# An antibody Fv against an actinomycete antibiotic biosynthesis monooxygenase

Target, an antibiotic biosynthesis monooxygenase from Actinomycetota: MVGVLARFEFIAGHEEEISRFFAEGRAIVEGQPVSTGWYAARLGPTTYAAFAVFATEADRDGLLAAGGPVLSKTYGHLFAVPPTFDKADIVEHRTPAPVE

Starting Fv, numbered sequentially along each chain: VH: DVQLQESGPSLVKPSQTLSLTCSVTGDSLSSYLWSWIRKFPGNRLEYMGYVLYSGTTNYNPSLKSRISITRDTSKNQYYLDLNSVTTEDTATYYCANNGKGYWGQGTLVTVSA VL: DIVLTQSPATLSVTPGNSVSLSCRASQSVGSLLHWYQQKSHESPRLLIKAASTRLSGIPSRFSGSGSGTDFTLSINSVETEDFGMYFCQQANLLDMTFGGGTKLEIK

Modelled complex:
């Protein structure tokens, strides 16, 4: 079980476009549905992170390689600095049973 | 619950533009990637491309010079324009989302003089 | 461009028997392979997503397996409503492609 931590620093004053960026990131995950957990979080006014979980490195790396270019076409101008993506092995986890 | 429905002409002349509409009900266009797929005579499927709520697109490279996929978020609709059609573009055209298995019923478009 | 090769092109089976349909990718797609059924005059129906995840409402006689380049759709105890076309799809967002299909027909 593997993951990725993405960190984003955005240019100030673009809150609605930033919100759309993350909503479309979620739509991408729905369209290439290999992630078993996906979270996007606001850490500060312009600082965000996302963390995603995958069964295999191939699925993680495939989603990163496909999703990045799709989003950069529209939203690349919002980044104050290039985003970072830290690949990780999952050492511990707890996910409650899904609400069905 | 989510429903997709194709609409547009069933007959298009060669060299013209094929234009189709997909109407989506039961969910917002913001929820998924929204695709156009076609099935040729002889049961071959071809993925044409998709559009996101923002208007971001990705197209099959073989169609990239002729295809345009757009959307109107206020109408919850997205569209296919395929330029400079030939008889080889005769197919059943489907709108679909990626990953959830929602498909329209399909519309046969015949390209004929 | 990722080519998906489905085999056999046609598979004749007596109802009650089990079958396996093959899909091979020209390069690794990880687990990102979907299986569709299409009956005459119907839209494609998504059966299996991400190699092995059966969608809600799909009978348990359908199962998917494989990763990388070799994938299999299995149908245990084929029923008369199962006859039709079966397609695999790899769903890389930059290069989505379908296989050529396998026709499942009554023997």
């Amino acid at each position: 079980m593997v993951g990725v931590l993405a960190r984003f620093e955005f240019i100030a004053g673009h809150e609605e476009e930033i919100s759309r960026f993350f909503a479309e990131g979620r739509a991408i995950v729905e369209g290439q549905p290999v992630s078993t957990g996906w979270y996007a979080a606001r850490l500060g006014p312009t600082t965000y992170a996302a963390f995603a979980v995958f069964a295999t490195e191939a699925d993680r790396d495939g989603l990163l390689a496909a999703g990045g270019p799709v989003l950069s076409k529209t939203y690349g101008h919002l980044f104050a600095v290039p985003p970072t993506f830290d690949k990780a092995d999952i050492v511990e986890h707890r996910t409650p049973a899904p609400v069905e | 619950d989510v429903q997709l429905q194709e609409s547009g002409p069933s007959l298009v002349k060669p060299s013209q533009t094929l234009s189709l509409t997909c109407s989506v009900t039961g969910d917002s266009l913001s929820s998924y990637l929204w695709s156009w797929i076609r099935k040729f005579p002889g049961n071959r499927l071809e993925y044409m491309g998709y559009v996101l709520y923002s208007g971001t697109t990705n197209y099959n490279p073989s169609l990239k010079s002729r295809i345009s996929i757009t959307r109107d978020t206020s109408k919850n609709q997205y569209y296919l324009d395929l330029n400079s059609v030939t008889t080889e573009d005769t197919a059943t055209y489907y709108c679909a989302n990626n990953g959830k298995g929602y498909w329209g019923q399909g519309t046969l478009v015949t390209v004929s003089a | 461009d990722i080519v998906l090769t489905q085999s056999p092109a046609t598979l004749s089976v007596t109802p009650g028997n089990s079958v396996s349909l093959s899909c091979r990718a020209s390069q690794s797609v990880g687990s990102l392979l979907h299986w569709y059924q299409q009956k005459s005059h119907e839209s494609p129906r998504l059966l299996i997503k991400a190699a092995s995840t059966r969608l809600s409402g799909i009978p348990s006689r359908f199962s998917g397996s494989g990763s990388g380049t070799d994938f299999t759709l299995s149908i245990n105890s084929v029923e008369t409503e199962d006859f039709g076309m079966y397609f695999c799809q790899q769903a890389n967002l930059l290069d989505m492609t379908f296989g050529g299909g396998t026709k499942l027909e009554i023997k």

Nothing here was measured: the structures were predicted, and every binding outcome was inferred from them.

## Around CDR-L3

The first variant combined VH S30A with VL L32I/A91L/L93M. VH Ser30 and VL Ala91 only grazed the target, VL Leu32 lay against target Gln32 and Val34, and VL Leu93 covered target Ile28, Gly31 and Gln32. The variant was predicted to bind worse. VL Leu91 gained a backbone hydrogen bond to target Gln32, but Met93 lost one and Ile32 retained only target Val34. No single change could be blamed.

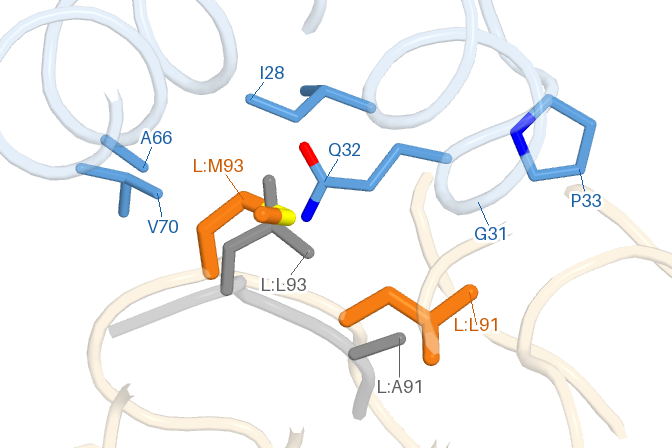
VL L93M/A91L near target Ile28, Gln32, Ala66 and Val70, with old side chains gray, new ones orange and target residues blue. Here and below, any dashes link polar atoms that lie close in one sampled model; the text goes by what most predictions agree on, which may be fewer bonds.

VH Y50M with VL L93S replaced a tyrosine that brushed target Val70 and the same CDR-L3 leucine. The pair was expected to lower affinity sharply. VH Met50 made no steady contact, and VL Ser93 merely skimmed target Gln32 and Ala66. Serine probably covered this largely nonpolar patch poorly, although either change could have contributed.

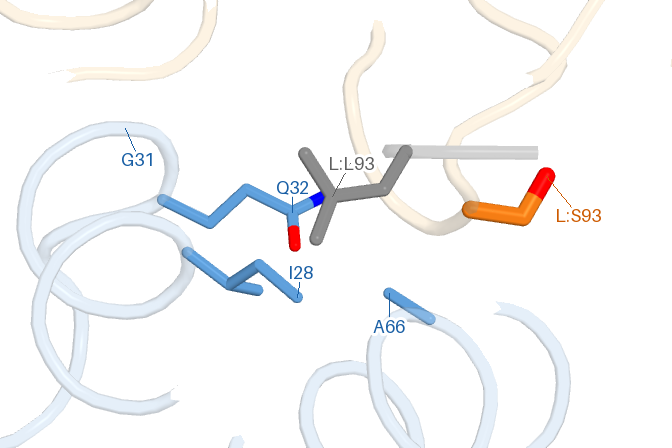
VL L93S beside target Ile28, Gly31, Gln32 and Ala66.

## CDR-H2 and its neighbours

VH T56F changed a CDR-H2 threonine that rested on target Val70 and Lys73 and hydrogen-bonded to Thr74. By prediction, this variant should bind more tightly, and it became the parent sequence. VH Phe56 gave up the hydrogen bond but kept both packing partners. Its ring presumably covered the valine and the aliphatic stem of the lysine more fully.

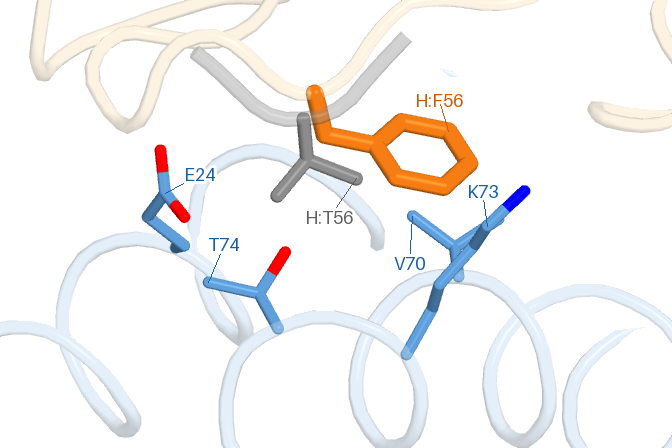
VH T56F beside target Val70, Lys73 and Thr74.

VH L33R/S54A altered Leu33, which lay on target Gly31, and Ser54, which hydrogen-bonded to target Glu24 through both backbone and side chain. Predicted binding was greatly weakened, and no reliable complex emerged. Losing the hydroxyl and putting a long, charged residue in place of leucine were both plausible causes.

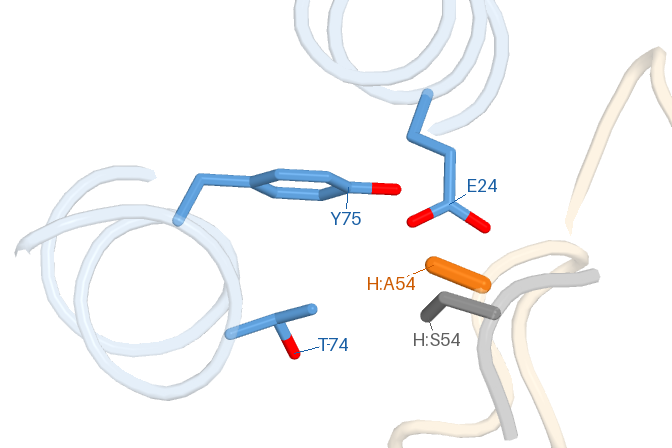
VH S54A, laid onto the parent's pose, near target Glu24, Thr74 and Tyr75.

The next variant carried VH L33H/F56Y and VL A50H/A91V. The VH residues had packed on target Gly31 and on Val70 and Lys73, respectively, while the VL alanines lightly touched target Pro33 and the Gly31–Gln32 segment. It was predicted to bind far worse. Its placement on the target was too uncertain to assign contacts or separate the changes.

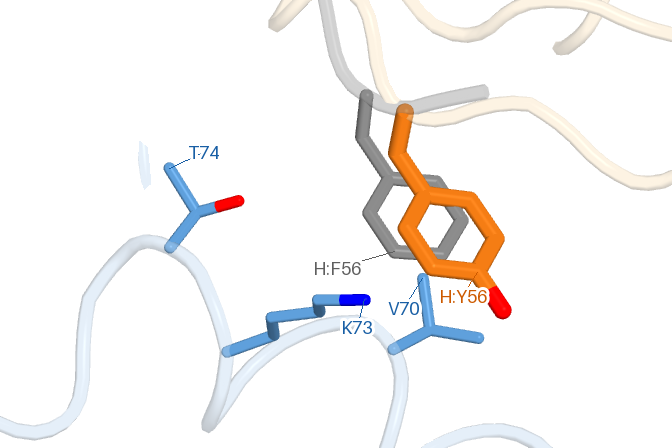
VH F56Y beside target Val70, Lys73 and Thr74.

VH Y53I replaced a tyrosine that bonded to target Glu24 through its backbone. This change was expected to reduce affinity substantially. Yet VH Ile53 kept the bond and added packing on the glutamate, so the contacts did not explain the loss.

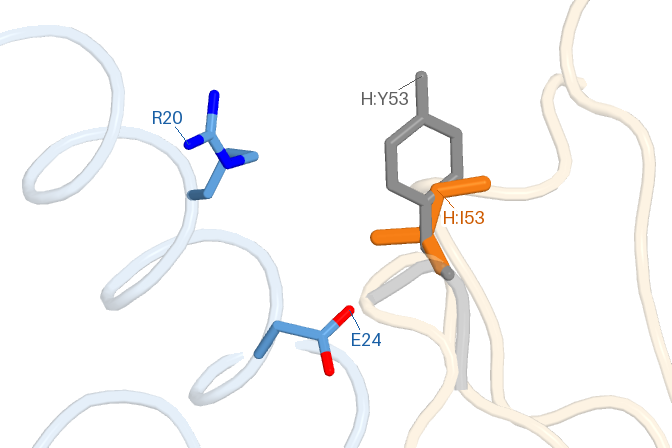
VH Y53I near target Arg20 and Glu24.

VH Y32N/L52Y/S54M was combined with VL L32S. VH Tyr32 had packed on target Glu30, VH Leu52 and Ser54 had engaged target Glu24, and VL Leu32 had covered target Gln32 and Val34. Modelled binding was much weaker than for the parent sequence, with no dependable pose. Disturbing three contact sites together may have been too much.

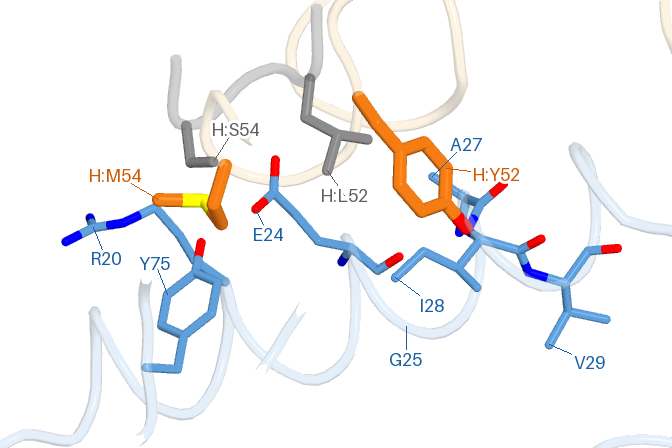
VH S54M/L52Y, laid onto the parent's pose, near target Glu24, Ile28 and Tyr75.

VH Y50V shortened the tyrosine at the edge of target Val70. Predicted binding was essentially unchanged, and the parent sequence was kept. VH Val50 had no steady contact. VH Leu33 and Leu52 gained packing on target Ile28, while VL Leu93 lost it on target Gln32 and Ala66, shifts that may have cancelled out.

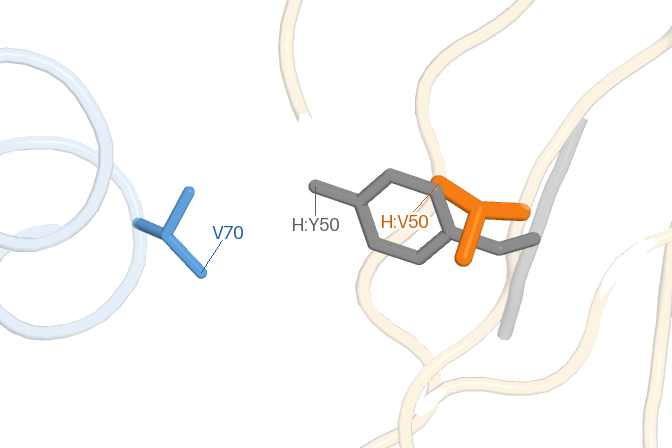
VH Y50V near target Val70.

## The CDR loops around target Glu30 to Val34

VH S31R/Y53I/N98Q was paired with VL L32N. VH Ser31 had skimmed target Arg26, Ala27 and Glu30, Tyr53 had bonded to target Glu24, and Asn98 had rested on target Gly31; VL Leu32 covered target Gln32 and Val34. The variant was predicted to bind better and became the parent sequence. VH Gln98 hydrogen-bonded to the backbone of target Gly31, perhaps through its longer reach, and VL Asn32 preserved the leucine's contacts. The gain came although VH Arg31 approached the like-charged target Arg26 and Y53I had fared badly alone, so the credit belonged to the combination.

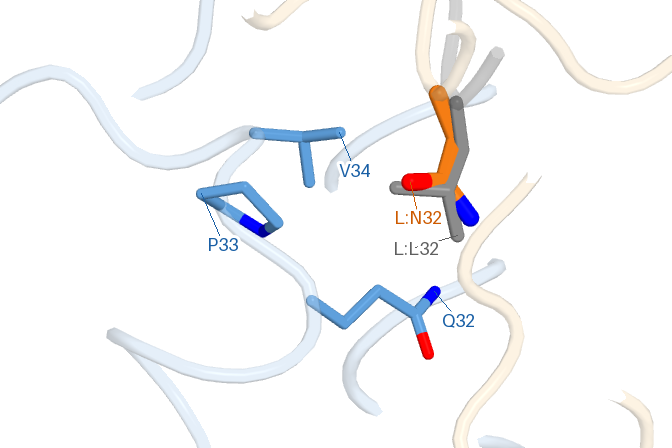
VL L32N beside target Gln32, Pro33 and Val34.

VH F56T/Q98S with VL N32I/M96R changed the ring on target Val70 and Lys73, the glutamine bonded to target Gly31, the asparagine on target Gln32 and Val34, and a methionine grazing target Gly31. These changes were expected to lower affinity greatly. VH Thr56 recovered its bond to target Thr74, VL Ile32 kept its partners, and VL Arg96 bonded to the backbone of target Gly31, while VH Ser98 lost contact. The new bonds apparently did not compensate, consistent with the earlier advantage of phenylalanine.

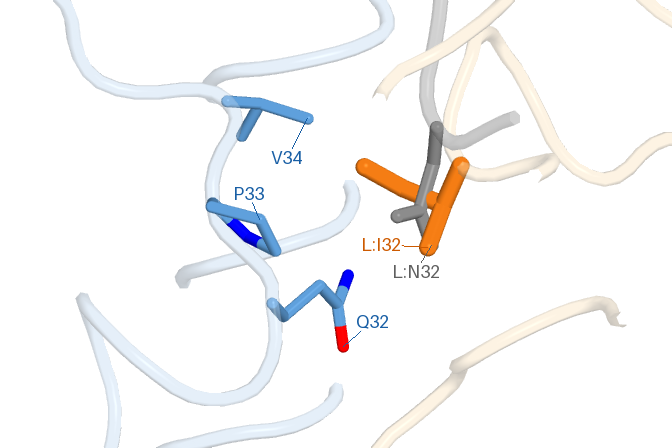
VL N32I beside target Gln32, Pro33 and Val34.

## Side chains facing target Val70 and Asp59

VH Y50G removed the side chain that brushed target Val70. In the model, the variant bound far less tightly than the parent sequence. VH Gly50 made no steady contact, and VH Phe56 lost its packing on target Lys73. Since valine had been tolerated in an earlier parent, this position may have mattered more for supporting CDR-H2 than for touching the target.

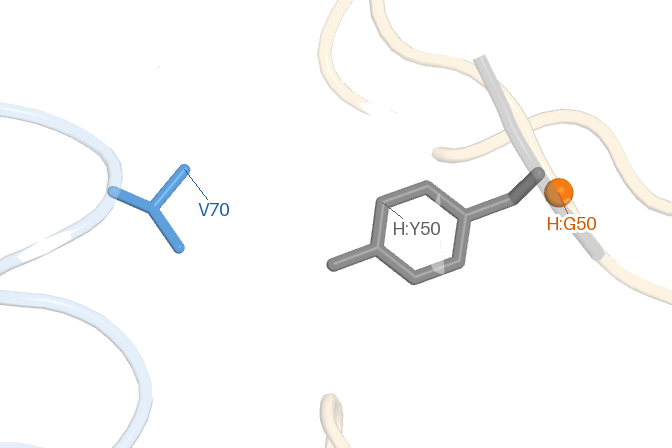
VH Y50G near target Val70.

VL L93F enlarged the leucine that now covered target Ile28, Gln32 and Ala66. Computed binding was greatly weakened. VL Phe93 kept those contacts and its backbone bond and reached target Val70, but VH Leu33 lost target Ala27 and VH Phe56 lost target Lys73. The ring may have shifted the Fv, gaining locally at the expense of VH.

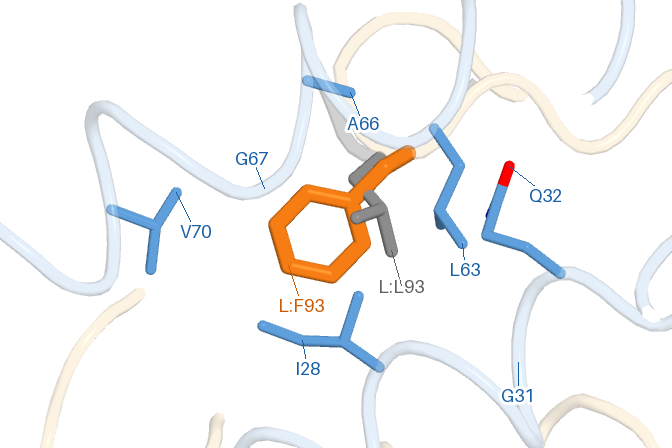
VL L93F among target Ile28, Gln32, Ala66 and Val70.

VL S31V changed a CDR-L1 serine that hydrogen-bonded to target Asp59 through backbone and side chain. The variant was predicted to bind much worse. VL Val31 kept the backbone bond and packed on target Val34 and Asp59. Replacing a hydroxyl partner of the carboxylate with a nonpolar group was the likely cost.

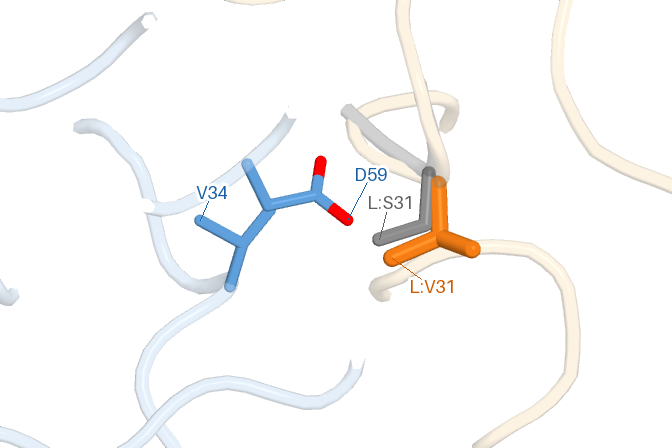
VL S31V beside target Val34 and Asp59.

## CDR-L3 and CDR-H1

VL A91L/D95S replaced an alanine that grazed target Gly31 and Gln32 and an aspartate with no steady contact. The pair was expected to raise affinity and was carried forward. VL Leu91 made a backbone bond to target Gln32, while Ser95 still lacked a partner. VH Leu52, Ser54 and Lys100 gained packing on target Ile28, Tyr75 and Glu30, respectively, although VH Ile53 left target Glu24. Better seating or one fewer negative charge near an acidic surface might have helped, but A91L had also appeared in the first variant and was never tested alone.

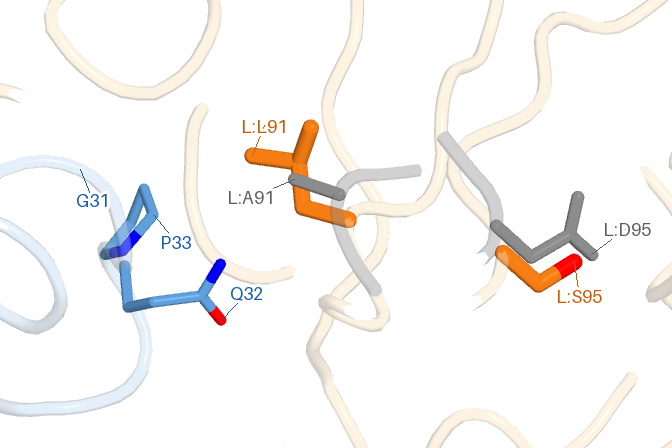
VL A91L/D95S near target Gly31, Gln32 and Pro33.

VH L33V shortened a leucine that by now only brushed target Ala27. This variant was modelled as binding far less tightly than the parent sequence. VH Val33 packed on that alanine, but VH Tyr32 lost target Glu30, Leu52 lost target Ile28, and Ser54 lost its side-chain bond to target Glu24. The leucine probably helped position its neighbours.

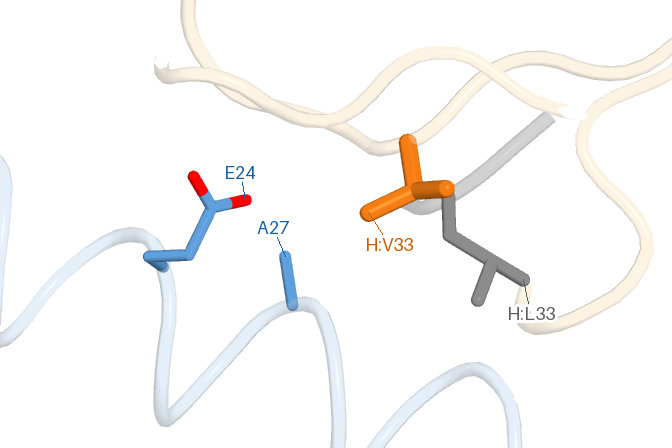
VH L33V near target Glu24 and Ala27.

VH Y32L/Y50M replaced the tyrosines lying on target Glu30 and beside Val70. Predicted binding fell steeply. VH Leu32 only skimmed target Arg26 and Glu30, Met50 had no steady contact, and VH Lys100 lost its salt bridge to target Glu30. Loosening around that glutamate was a plausible cause, though Y50M could also have contributed.

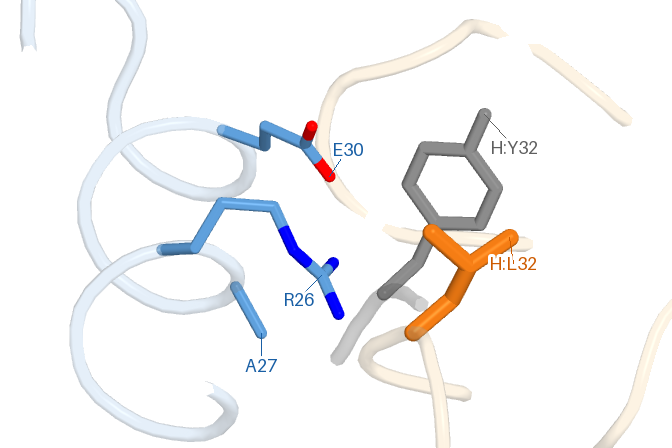
VH Y32L near target Arg26, Ala27 and Glu30.

## What the target favored

The best design carried VH S31R/Y53I/T56F/N98Q and VL L32N/A91L/D95S. It was predicted to bind far better than the starting Fv, with a confidently modelled interface.

Final sequence: VH: DVQLQESGPSLVKPSQTLSLTCSVTGDSLSRYLWSWIRKFPGNRLEYMGYVLISGFTNYNPSLKSRISITRDTSKNQYYLDLNSVTTEDTATYYCANQGKGYWGQGTLVTVSA VL: DIVLTQSPATLSVTPGNSVSLSCRASQSVGSNLHWYQQKSHESPRLLIKAASTRLSGIPSRFSGSGSGTDFTLSINSVETEDFGMYFCQQLNLLSMTFGGGTKLEIK

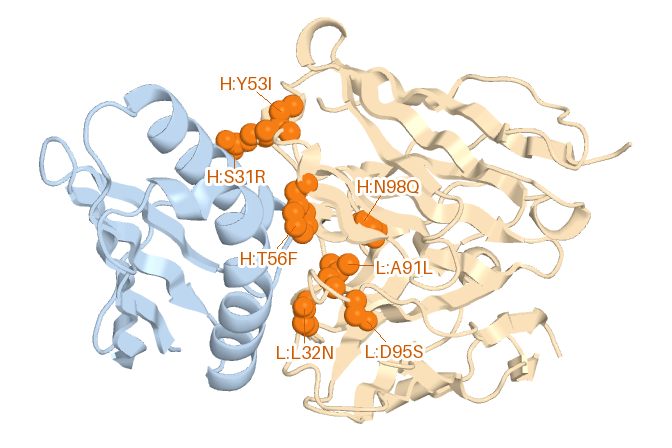
The final complex, with the target pale blue, the binder pale orange and side chains that differ from the start as orange spheres.

The predictions favored polar partners for the target's carboxylates: VL Ser31 for Asp59, VH Ser54 for Glu24, and VH Arg31 and Lys100, flanked by Tyr32, for Glu30. On the target's nonpolar surfaces they favored VH Phe56 over Val70 and Lys73, VH Leu52 on Ile28, and a medium-sized aliphatic residue, VL Leu93, against Ile28, Leu63 and Ala66. VL Leu91 and Asn32 held the target's Gln32–Val34 loop, while VL His34, Lys49 and Ala50 packed on its Pro33.

Single changes argued against valine at VL 31, phenylalanine at VL 93, valine at VH 33 and glycine at VH 50, while isoleucine at VH 53 was tolerated only alongside other changes. Added local contacts were a poor guide to predicted affinity when they came at the cost of a side-chain hydrogen bond to a carboxylate or of packing in neighbouring loops.